# Fitting a nanobody to a greasy helix and a charged rim

The site in front of us poses two chemical problems at once. One part is a helical surface of aromatic rings and methionine, which a binder can cover with nonpolar side chains. Beside it lie a strand and loops carrying charges and backbone polar groups, which need partners if they are taken out of water. How does one small protein satisfy both?

Our target is a polymerase beta nucleotidyltransferase domain-containing protein from Halarsenatibacter silvermanii, possibly just one domain of it.

Target sequence: MKNVIPRDHQDQVDKAVEILKEAGCDEIYVYGSILDKDKESSDIDLAVKGCPPDKFFKVYSELMFALDYPVDLIDLDRDKDFAEYLMSKGKLLNVS

Starting nanobody: EVQLVESGGGLVQAGGSLRLSCVASGITDDLLLVAWYRQPPGNERDWVATIFDDVIRYADSVKGRFTVSRDNAKNTLYLQMNSLEPEDTATYYCWDKKRYIWGQGTLVTVSS

Co-folded model of the target and the binder:
Amino acid sequence: MKNVIPRDHQDQVDKAVEILKEAGCDEIYVYGSILDKDKESSDIDLAVKGCPPDKFFKVYSELMFALDYPVDLIDLDRDKDFAEYLMSKGKLLNVS
Amino acid sequence: EVQLVESGGGLVQAGGSLRLSCVASGITDDLLLVAWYRQPPGNERDWVATIFDDVIRYADSVKGRFTVSRDNAKNTLYLQMNSLEPEDTATYYCWDKKRYIWGQGTLVTVSS
Repeated sequence: MKNVIPRDHQDQVDKAVEILKEAGCDEIYVYGSILDKDKESSDIDLAVKGCPPDKFFKVYSELMFALDYPVDLIDLDRDKDFAEYLMSKGKLLNVS
Repeated sequence: EVQLVESGGGLVQAGGSLRLSCVASGITDDLLLVAWYRQPPGNERDWVATIFDDVIRYADSVKGRFTVSRDNAKNTLYLQMNSLEPEDTATYYCWDKKRYIWGQGTLVTVSS
């Protein structure tokens, strides 16, 4: 099944990508309920690789202020078990 | 060193309430970015809520039922859980997202 970001969220995801790239994050992904067409959720769950560790706190706060929807950010380099799970199940959508 | 300890979990009937605490020790500066997560038995971890300074964000599944608050004098975050449902059954963790430190978790069981 093709993962599709809902149209009302696409502008928000695009804004998040710009913020994360400016902070120096190499790979940016979306996961969670936003990718599931059968679930009604406004949450934006973001995951990154290659983000400078000293920038993670600042960029997360920027996302919380910039986005209109609830946002969570995880660092796949520091959460390796969850990263392996999401990758093995194809539950990550690259939006870099 | 910095440590987080969750407490306040237990068994509660559906529709009931619990308040969880997350106490931080070894802190030399404020807890500025902390999140609550939960892991249902045998399932993957779910994000619940995040607090940064005075800004609080909740996952849609808990919005309106759960409230986060902070007591900086005690280095403590609280998660007030109301209108609990069986699907809220999970081990609840607080997570300092700046320092990447998890607590050991506190189990919440919501029975029908």

Every structure and outcome we discuss is predicted by a model, and none comes from an experiment. Residues are numbered sequentially along each chain, without an antibody numbering scheme. At each step we mutate the parent sequence, meaning the best design so far, and compare the variant with it.

## 1. Methionine in place of Lys97

We begin in the binder's CDR3, where methionine in place of Lys97 is disfavored by the calculation. The lysine packs against the target's Tyr60, forms a salt bridge with its Asp72 and hydrogen bonds to its Leu73 backbone. Methionine has a similar reach but cannot make either polar interaction, which may be why no reliable complex emerges.

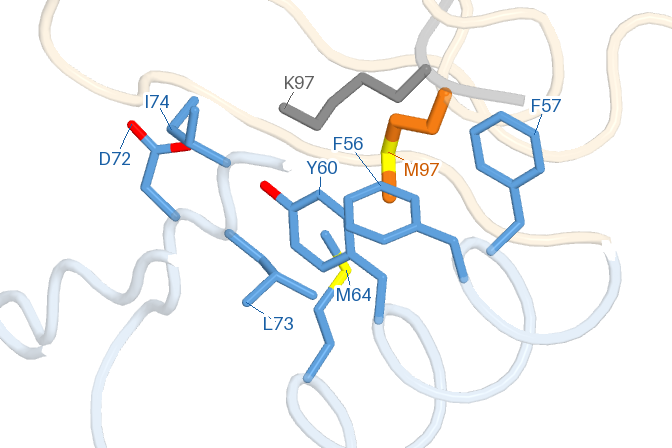
Methionine in place of Lys97 near target Tyr60, Asp72 and Leu73, with the old side chain gray, the new one orange and target residues blue. The close-ups each come from a single predicted structure, whose polar contacts are dashed; the text counts only contacts that most of the models share.

## 2. Arginine in place of Lys97

Arginine in place of Lys97 also gives lower predicted affinity, again without a convincing pose. The positive charge survives, so charge alone is evidently insufficient. Perhaps lysine's compact tip fits beside the target's Asp72 and Leu73 better than a broad guanidinium group.

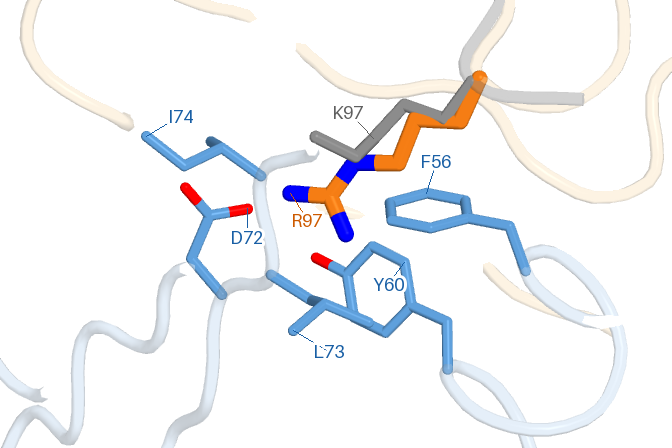
Arginine in place of Lys97, laid onto the earlier pose near target Tyr60, Asp72 and Leu73.

## 3. Glycine in place of Asp53

In CDR2, glycine in place of Asp53 is predicted to improve binding greatly. Neither residue keeps a steady hold on the target. Elsewhere, binder Thr50 gains packing against target Tyr60, while binder Lys97 loses its salt bridge. These contacts hardly explain so large a gain; glycine may let the loop turn more comfortably. This becomes the parent sequence.

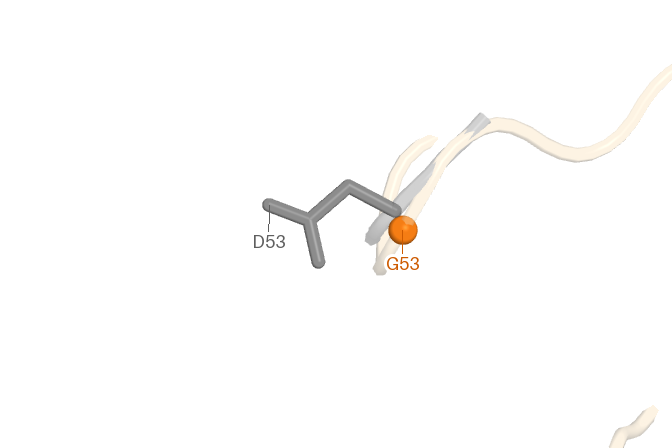
Glycine in place of Asp53, with no target residue close enough to draw.

## 4. Phenylalanine in place of Leu33

Phenylalanine in place of Leu33, in CDR1, is strongly disfavored by the calculation. Leucine rests against the target's helical Phe57 and Tyr60, and the variant has no dependable pose. Another ring sounds reasonable here, but the parent sequence may lack room for it.

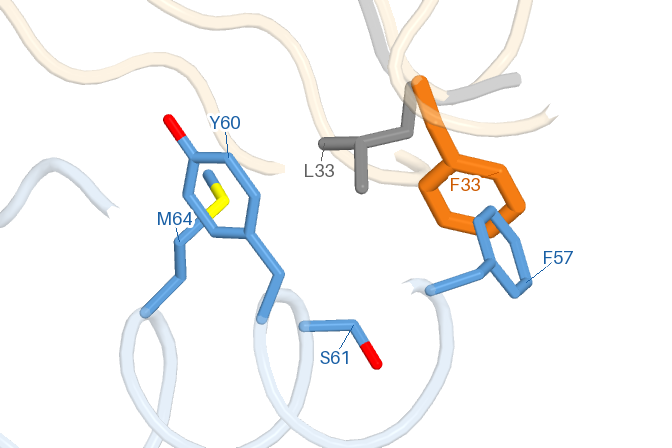
Phenylalanine in place of Leu33, laid onto the earlier pose near target Phe57 and Tyr60.

## 5. Glutamine in place of Arg57

With glutamine in place of Arg57 in CDR2, predicted affinity is much lower. Arginine donates a hydrogen bond to the backbone of target Met64. The shorter glutamine may not reach it in this setting, though the model offers no trustworthy complex to inspect.

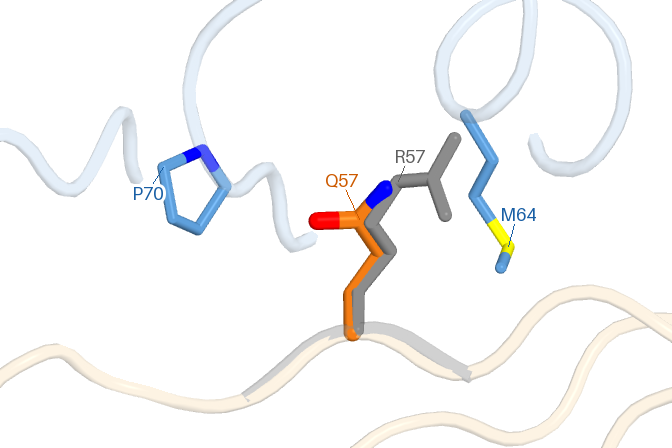
Glutamine in place of Arg57, laid onto the earlier pose near target Met64 and Pro70.

## 6. Phenylalanine in place of Tyr100

Phenylalanine in place of Tyr100 is predicted to impair binding severely. This CDR3 tyrosine lies against the target's Phe56, Asp75, Arg78 and Asp79 and hydrogen bonds to the Asp75 backbone. Removing just its hydroxyl leaves the pose uncertain, suggesting that this polar rim needs a hydrogen-bonding group along with the ring.

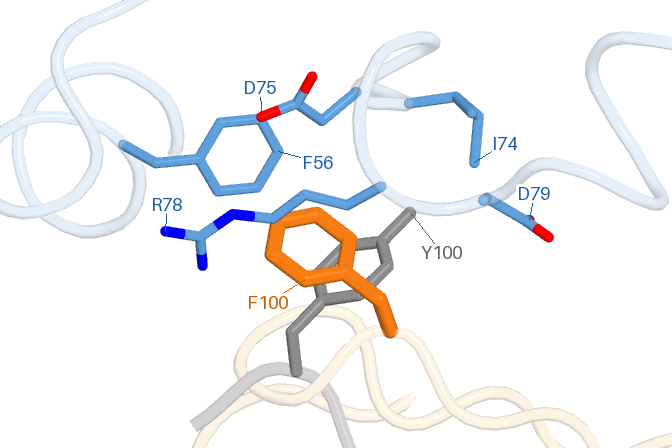
Phenylalanine in place of Tyr100 among target Phe56, Asp75, Arg78 and Asp79.

## 7. Histidine in place of Leu32

The calculation heavily disfavors histidine in place of Leu32. The CDR1 leucine touches target Phe57, and the variant cannot be placed with confidence. A polar imidazole may be a poor substitute at this greasy contact.

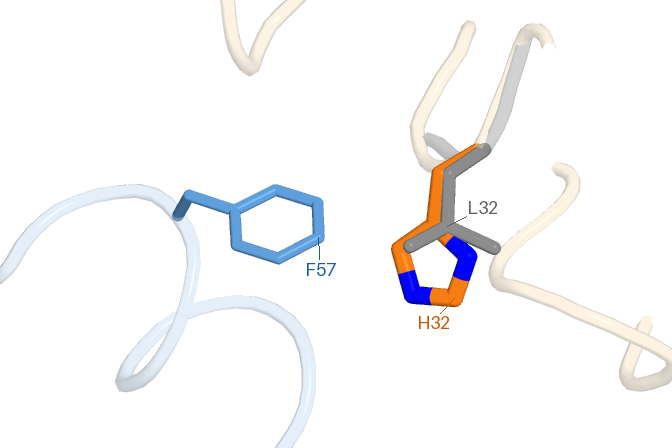
Histidine in place of Leu32, laid onto the earlier pose beside target Phe57.

## 8. Mutations at positions 33, 52 and 98

Now take phenylalanine in place of Leu33, leucine in place of Phe52 and glutamate in place of Lys98. Together they are favored by the calculation, and all three enter the parent sequence.

Binder Phe33 keeps target Phe57 and Tyr60 and adds Phe56. Binder Leu52 retains target Phe57, Ser61 and Met64, exchanging Phe65 for Tyr60. Binder position 98 leaves target Phe57 and, as glutamate, only grazes Arg78. Meanwhile, binder Leu32 loses its contact, binder Trp47 leaves target Asp43, and binder Arg57 trades its hydrogen bond for packing on target Met64.

Recall that Phe33 alone was disfavored. Shrinking residue 52 may make room for it, but we cannot apportion the credit.

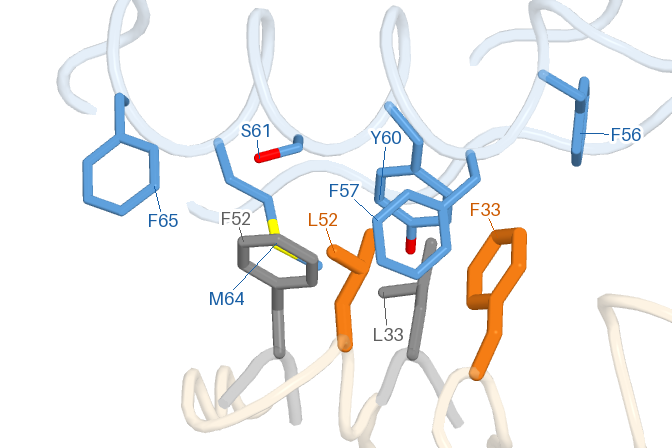
Leucine in place of Phe52 and phenylalanine in place of Leu33, near target Phe56, Phe57, Tyr60 and Met64.

## 9. Tyrosine in place of Leu52

Tyrosine in place of Leu52 makes predicted affinity far lower. Like the earlier phenylalanine, it reaches target Phe65 and misses Tyr60. Binder Phe33, Thr50 and Arg57 also lose packing against the helix, and a new backbone hydrogen bond from binder Arg99 to target Arg78 does not compensate. Rings at both 33 and 52 may crowd each other.

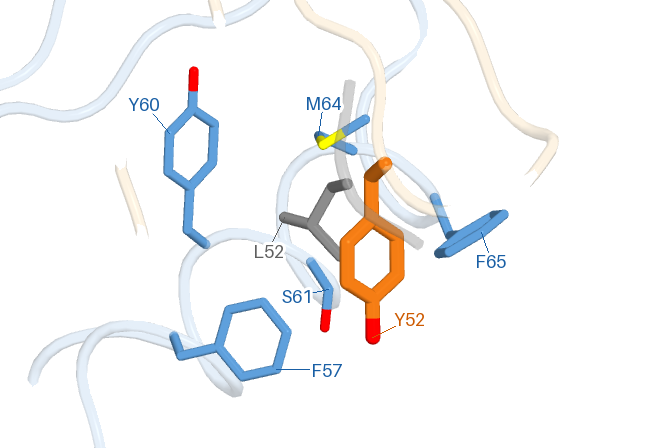
Tyrosine in place of Leu52 near target Phe57, Tyr60, Met64 and Phe65.

## 10. Glutamine in place of Arg57

Returning to glutamine in place of Arg57, we find it is now predicted to improve binding, and we keep it. Arginine here only packs on target Met64. Glutamine preserves that contact and adds a hydrogen bond to the target's Val71 backbone, although binder Thr50 loses its packing on target Tyr60. Unlike in step 5, arginine has no hydrogen bond to surrender, which may explain the reversal.

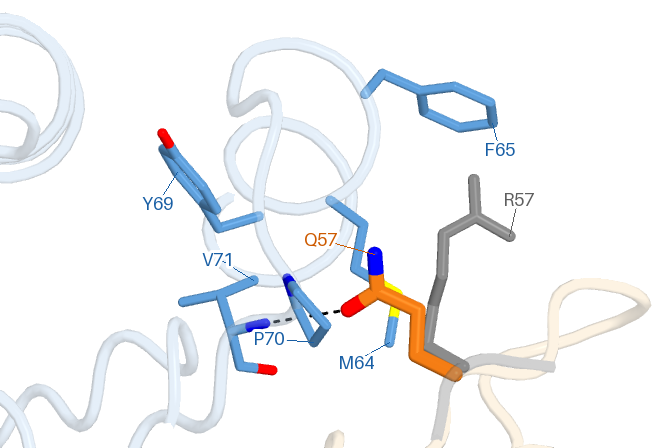
Glutamine in place of Arg57 near target Met64, Pro70 and Val71.

## 11. Mutations at positions 52, 57 and 58

Alanine in place of Leu52, glutamate in place of Gln57 and proline in place of Tyr58 are, together, strongly disfavored by the calculation. The nanobody adopts a different pose. Its Ala52 and Glu57 touch only target Phe57, and position 58 loses its faint contact with target Pro70. Lost nonpolar surface, a lost hydrogen-bond donor and a constrained backbone could each contribute.

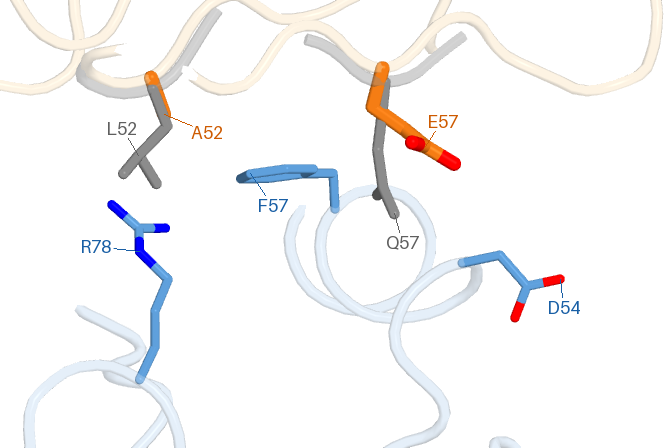
Alanine in place of Leu52 and glutamate in place of Gln57, with the old binder laid onto the new pose near target Asp54, Phe57 and Arg78.

## 12. Mutations at positions 33, 97 and 100

Predicted affinity drops sharply with tryptophan in place of Phe33, valine in place of Lys97 and arginine in place of Tyr100. No credible pose remains. The ring against the target's aromatic cluster grows, and the tyrosine at its Asp75 disappears. Valine also cannot replace lysine's bond to target Leu73 or its salt bridge to Asp72, which this parent sequence has regained. Any of these could be responsible.

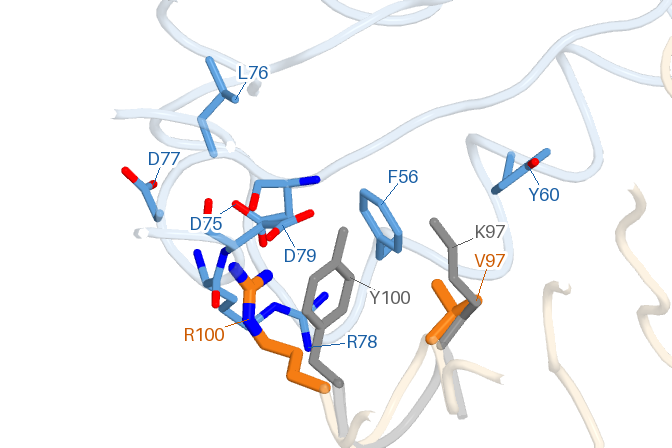
Arginine in place of Tyr100 and valine in place of Lys97, laid onto the earlier pose near target Tyr60, Asp75, Arg78 and Asp79.

## 13. Lysine in place of Trp95

Lysine in place of Trp95, in CDR3, is predicted to impair binding badly. Tryptophan packs on target Asp79, and lysine forms a salt bridge with it. But binder Arg45 loses its own bridge to that aspartate, and binder Tyr100 loses its hydrogen bond. Despite new contacts from binder Trp102 and Lys97, we seem to have given up a large ring merely to relocate an ion pair.

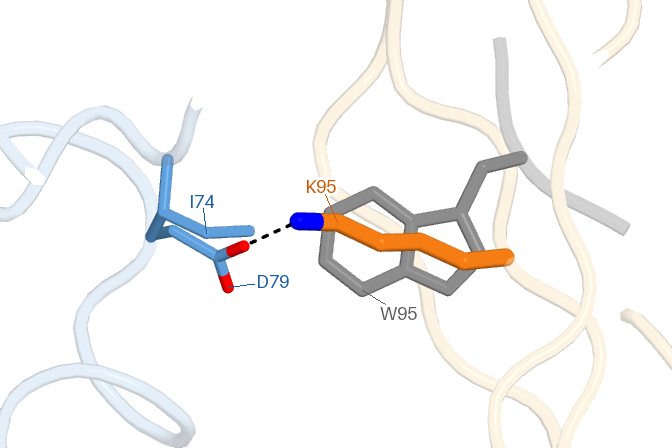
Lysine in place of Trp95 beside target Ile74 and Asp79.

## 14. Mutations at positions 34 and 52

Alanine in place of Val34 with valine in place of Leu52 gives higher predicted affinity, and both join the parent sequence. Binder position 34 has no steady target contact before or after. Binder Val52 lets go of target Ser61 but keeps Phe57, Tyr60 and Met64. Binder Thr50 now packs on target Tyr60, losing its hydrogen bond there and its Met64 contact, and binder Lys97 again loses its salt bridge. Smaller side chains may seat the loops better, but neither mutation is tested alone.

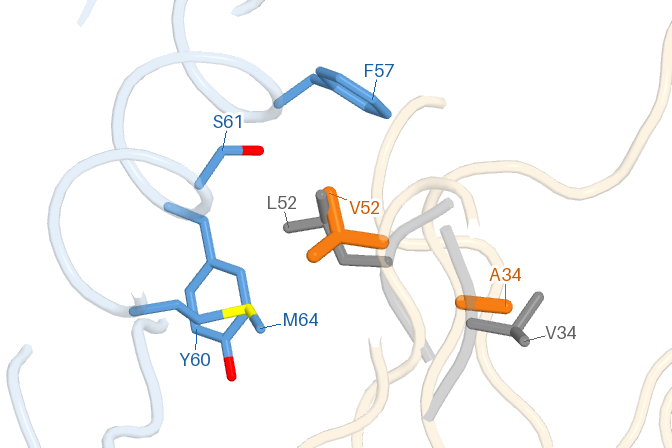
Valine in place of Leu52 and alanine in place of Val34, near target Phe57, Tyr60, Ser61 and Met64.

## 15. Mutations at positions 57, 95 and 100

The calculation strongly disfavors the combination of valine in place of Gln57, arginine in place of Trp95 and arginine in place of Tyr100. The pose is unresolved. Valine's side chain cannot hydrogen bond to target Val71, and two rings that covered target Asp79 become flexible cations near its Arg78. Individual effects cannot be separated.

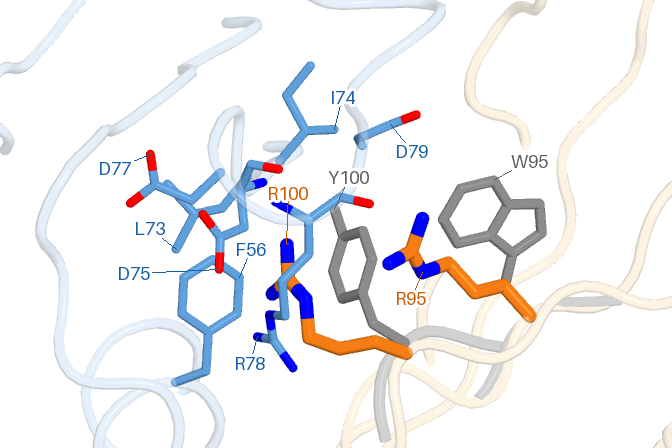
Arginines in place of Tyr100 and Trp95, laid onto the earlier pose near target Asp75, Arg78 and Asp79.

## 16. Serine in place of Gln57

With serine in place of Gln57, predicted affinity is much lower. Glutamine packs on target Met64 and bonds to the Val71 backbone, whereas serine only brushes these residues, Tyr60 and Pro70. It is polar but apparently too short. Binder Lys97 recovers its salt bridge without rescuing the design.

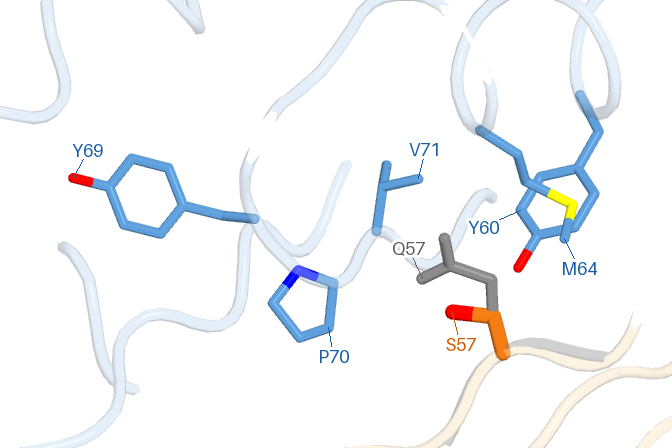
Serine in place of Gln57 near target Tyr60, Met64, Pro70 and Val71.

## 17. Mutations at positions 33, 58 and 100

Tyrosine in place of Phe33, proline in place of Tyr58 and arginine in place of Tyr100 are predicted to impair binding substantially. The model settles on no firm arrangement. A hydroxyl is added by the target's aromatic cluster, the backbone near its Pro70 is constrained, and the ring at its Asp75 is removed. Every variant carrying Arg100 has been disfavored, though always alongside other mutations.

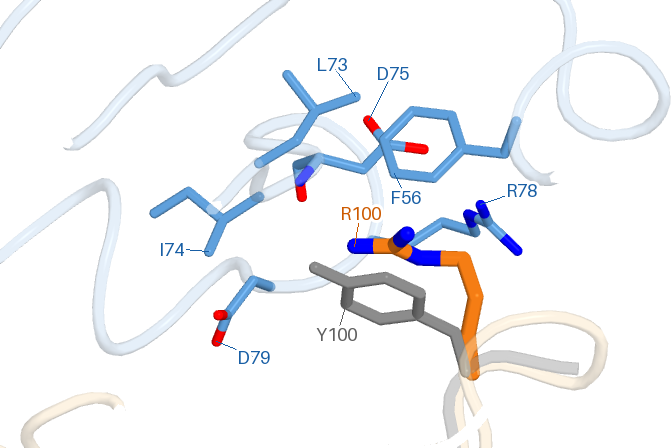
Arginine in place of Tyr100, laid onto the earlier pose near target Phe56, Asp75, Arg78 and Asp79.

## 18. Tyrosine in place of Phe33

On its own, tyrosine in place of Phe33 is strongly disfavored by the calculation. It touches the same target residues, Phe56, Phe57 and Tyr60, so the contacts do not explain the loss. One possibility is the cost of burying a hydroxyl without a partner.

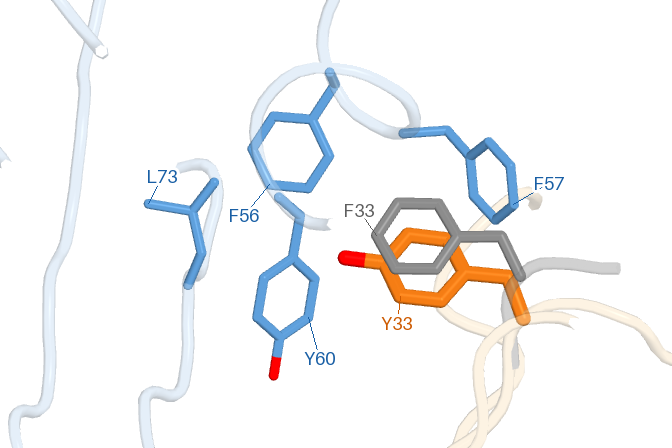
Tyrosine in place of Phe33 among target Phe56, Phe57, Tyr60 and Leu73.

## 19. Histidine in place of Phe33

Histidine in place of Phe33 leaves predicted affinity far lower. It keeps only target Phe57, losing Phe56 and Tyr60, and binder Tyr100 loses its hydrogen bond. Extra packing by binder Thr50, Val55 and Lys97 does not offset this. The smaller, more polar ring probably fills the aromatic cluster poorly.

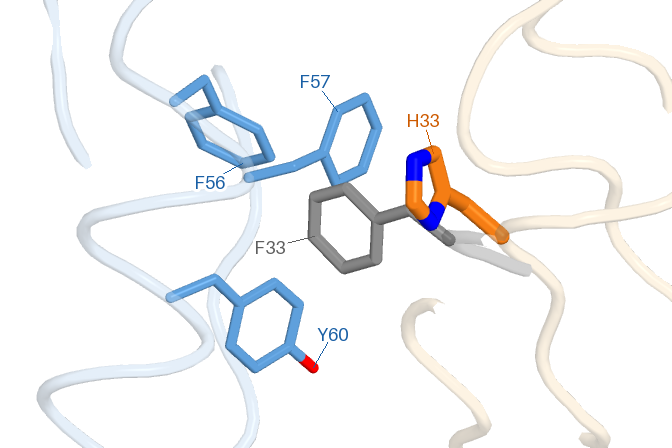
Histidine in place of Phe33 near target Phe56, Phe57 and Tyr60.

## What the predictions favor

The best design is the one from step 14, carrying Phe33, Ala34, Val52, Gly53, Gln57 and Glu98. Its predicted affinity is far higher than the starting nanobody's, and its interface is modelled with confidence.

Final sequence: EVQLVESGGGLVQAGGSLRLSCVASGITDDLLFAAWYRQPPGNERDWVATIVGDVIQYADSVKGRFTVSRDNAKNTLYLQMNSLEPEDTATYYCWDKERYIWGQGTLVTVSS

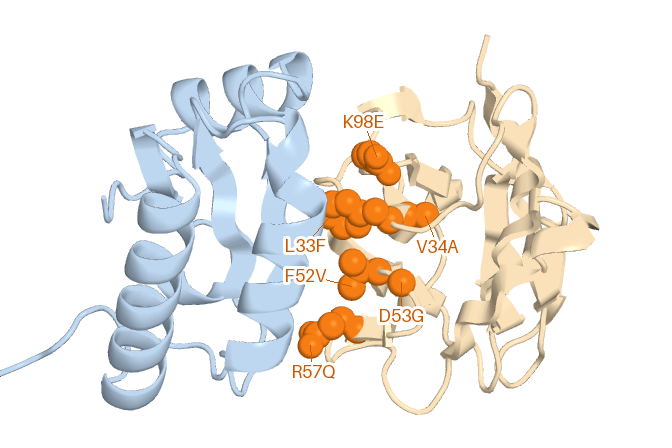
The whole final complex, with the target pale blue, the binder pale orange and side chains that differ from the start as orange spheres.

So what does this target want? Over its helical Phe56, Phe57, Tyr60 and Met64, the predictions favor fitted nonpolar packing: phenylalanine at binder position 33, paired with a modest aliphatic residue at 52. Nearby, they favor glycine at 53.

Along the strand and rim, they favor side chains that reach the target's backbone: binder Gln57 to Val71, Lys97 to Leu73 and Tyr100 to Asp75. Binder Trp95 covers target Asp79. The framework contributes too, although no step tests it. Its Tyr37 and Trp47 meet target Asp72, its Asp60 bonds to target Ser42 and Asp43, and its Glu44 and Arg45 pair with target Lys91 and Asp79.

The predictions argue against polar rings at binder positions 32 and 33, simultaneous rings at 33 and 52, a short side chain at 57, replacing Lys97, removing the Tyr100 hydroxyl, and trading Trp95 for a salt bridge. They favor choosing residues together, since Phe33 and Gln57 both belong to the best design although each is disfavored in an earlier parent sequence.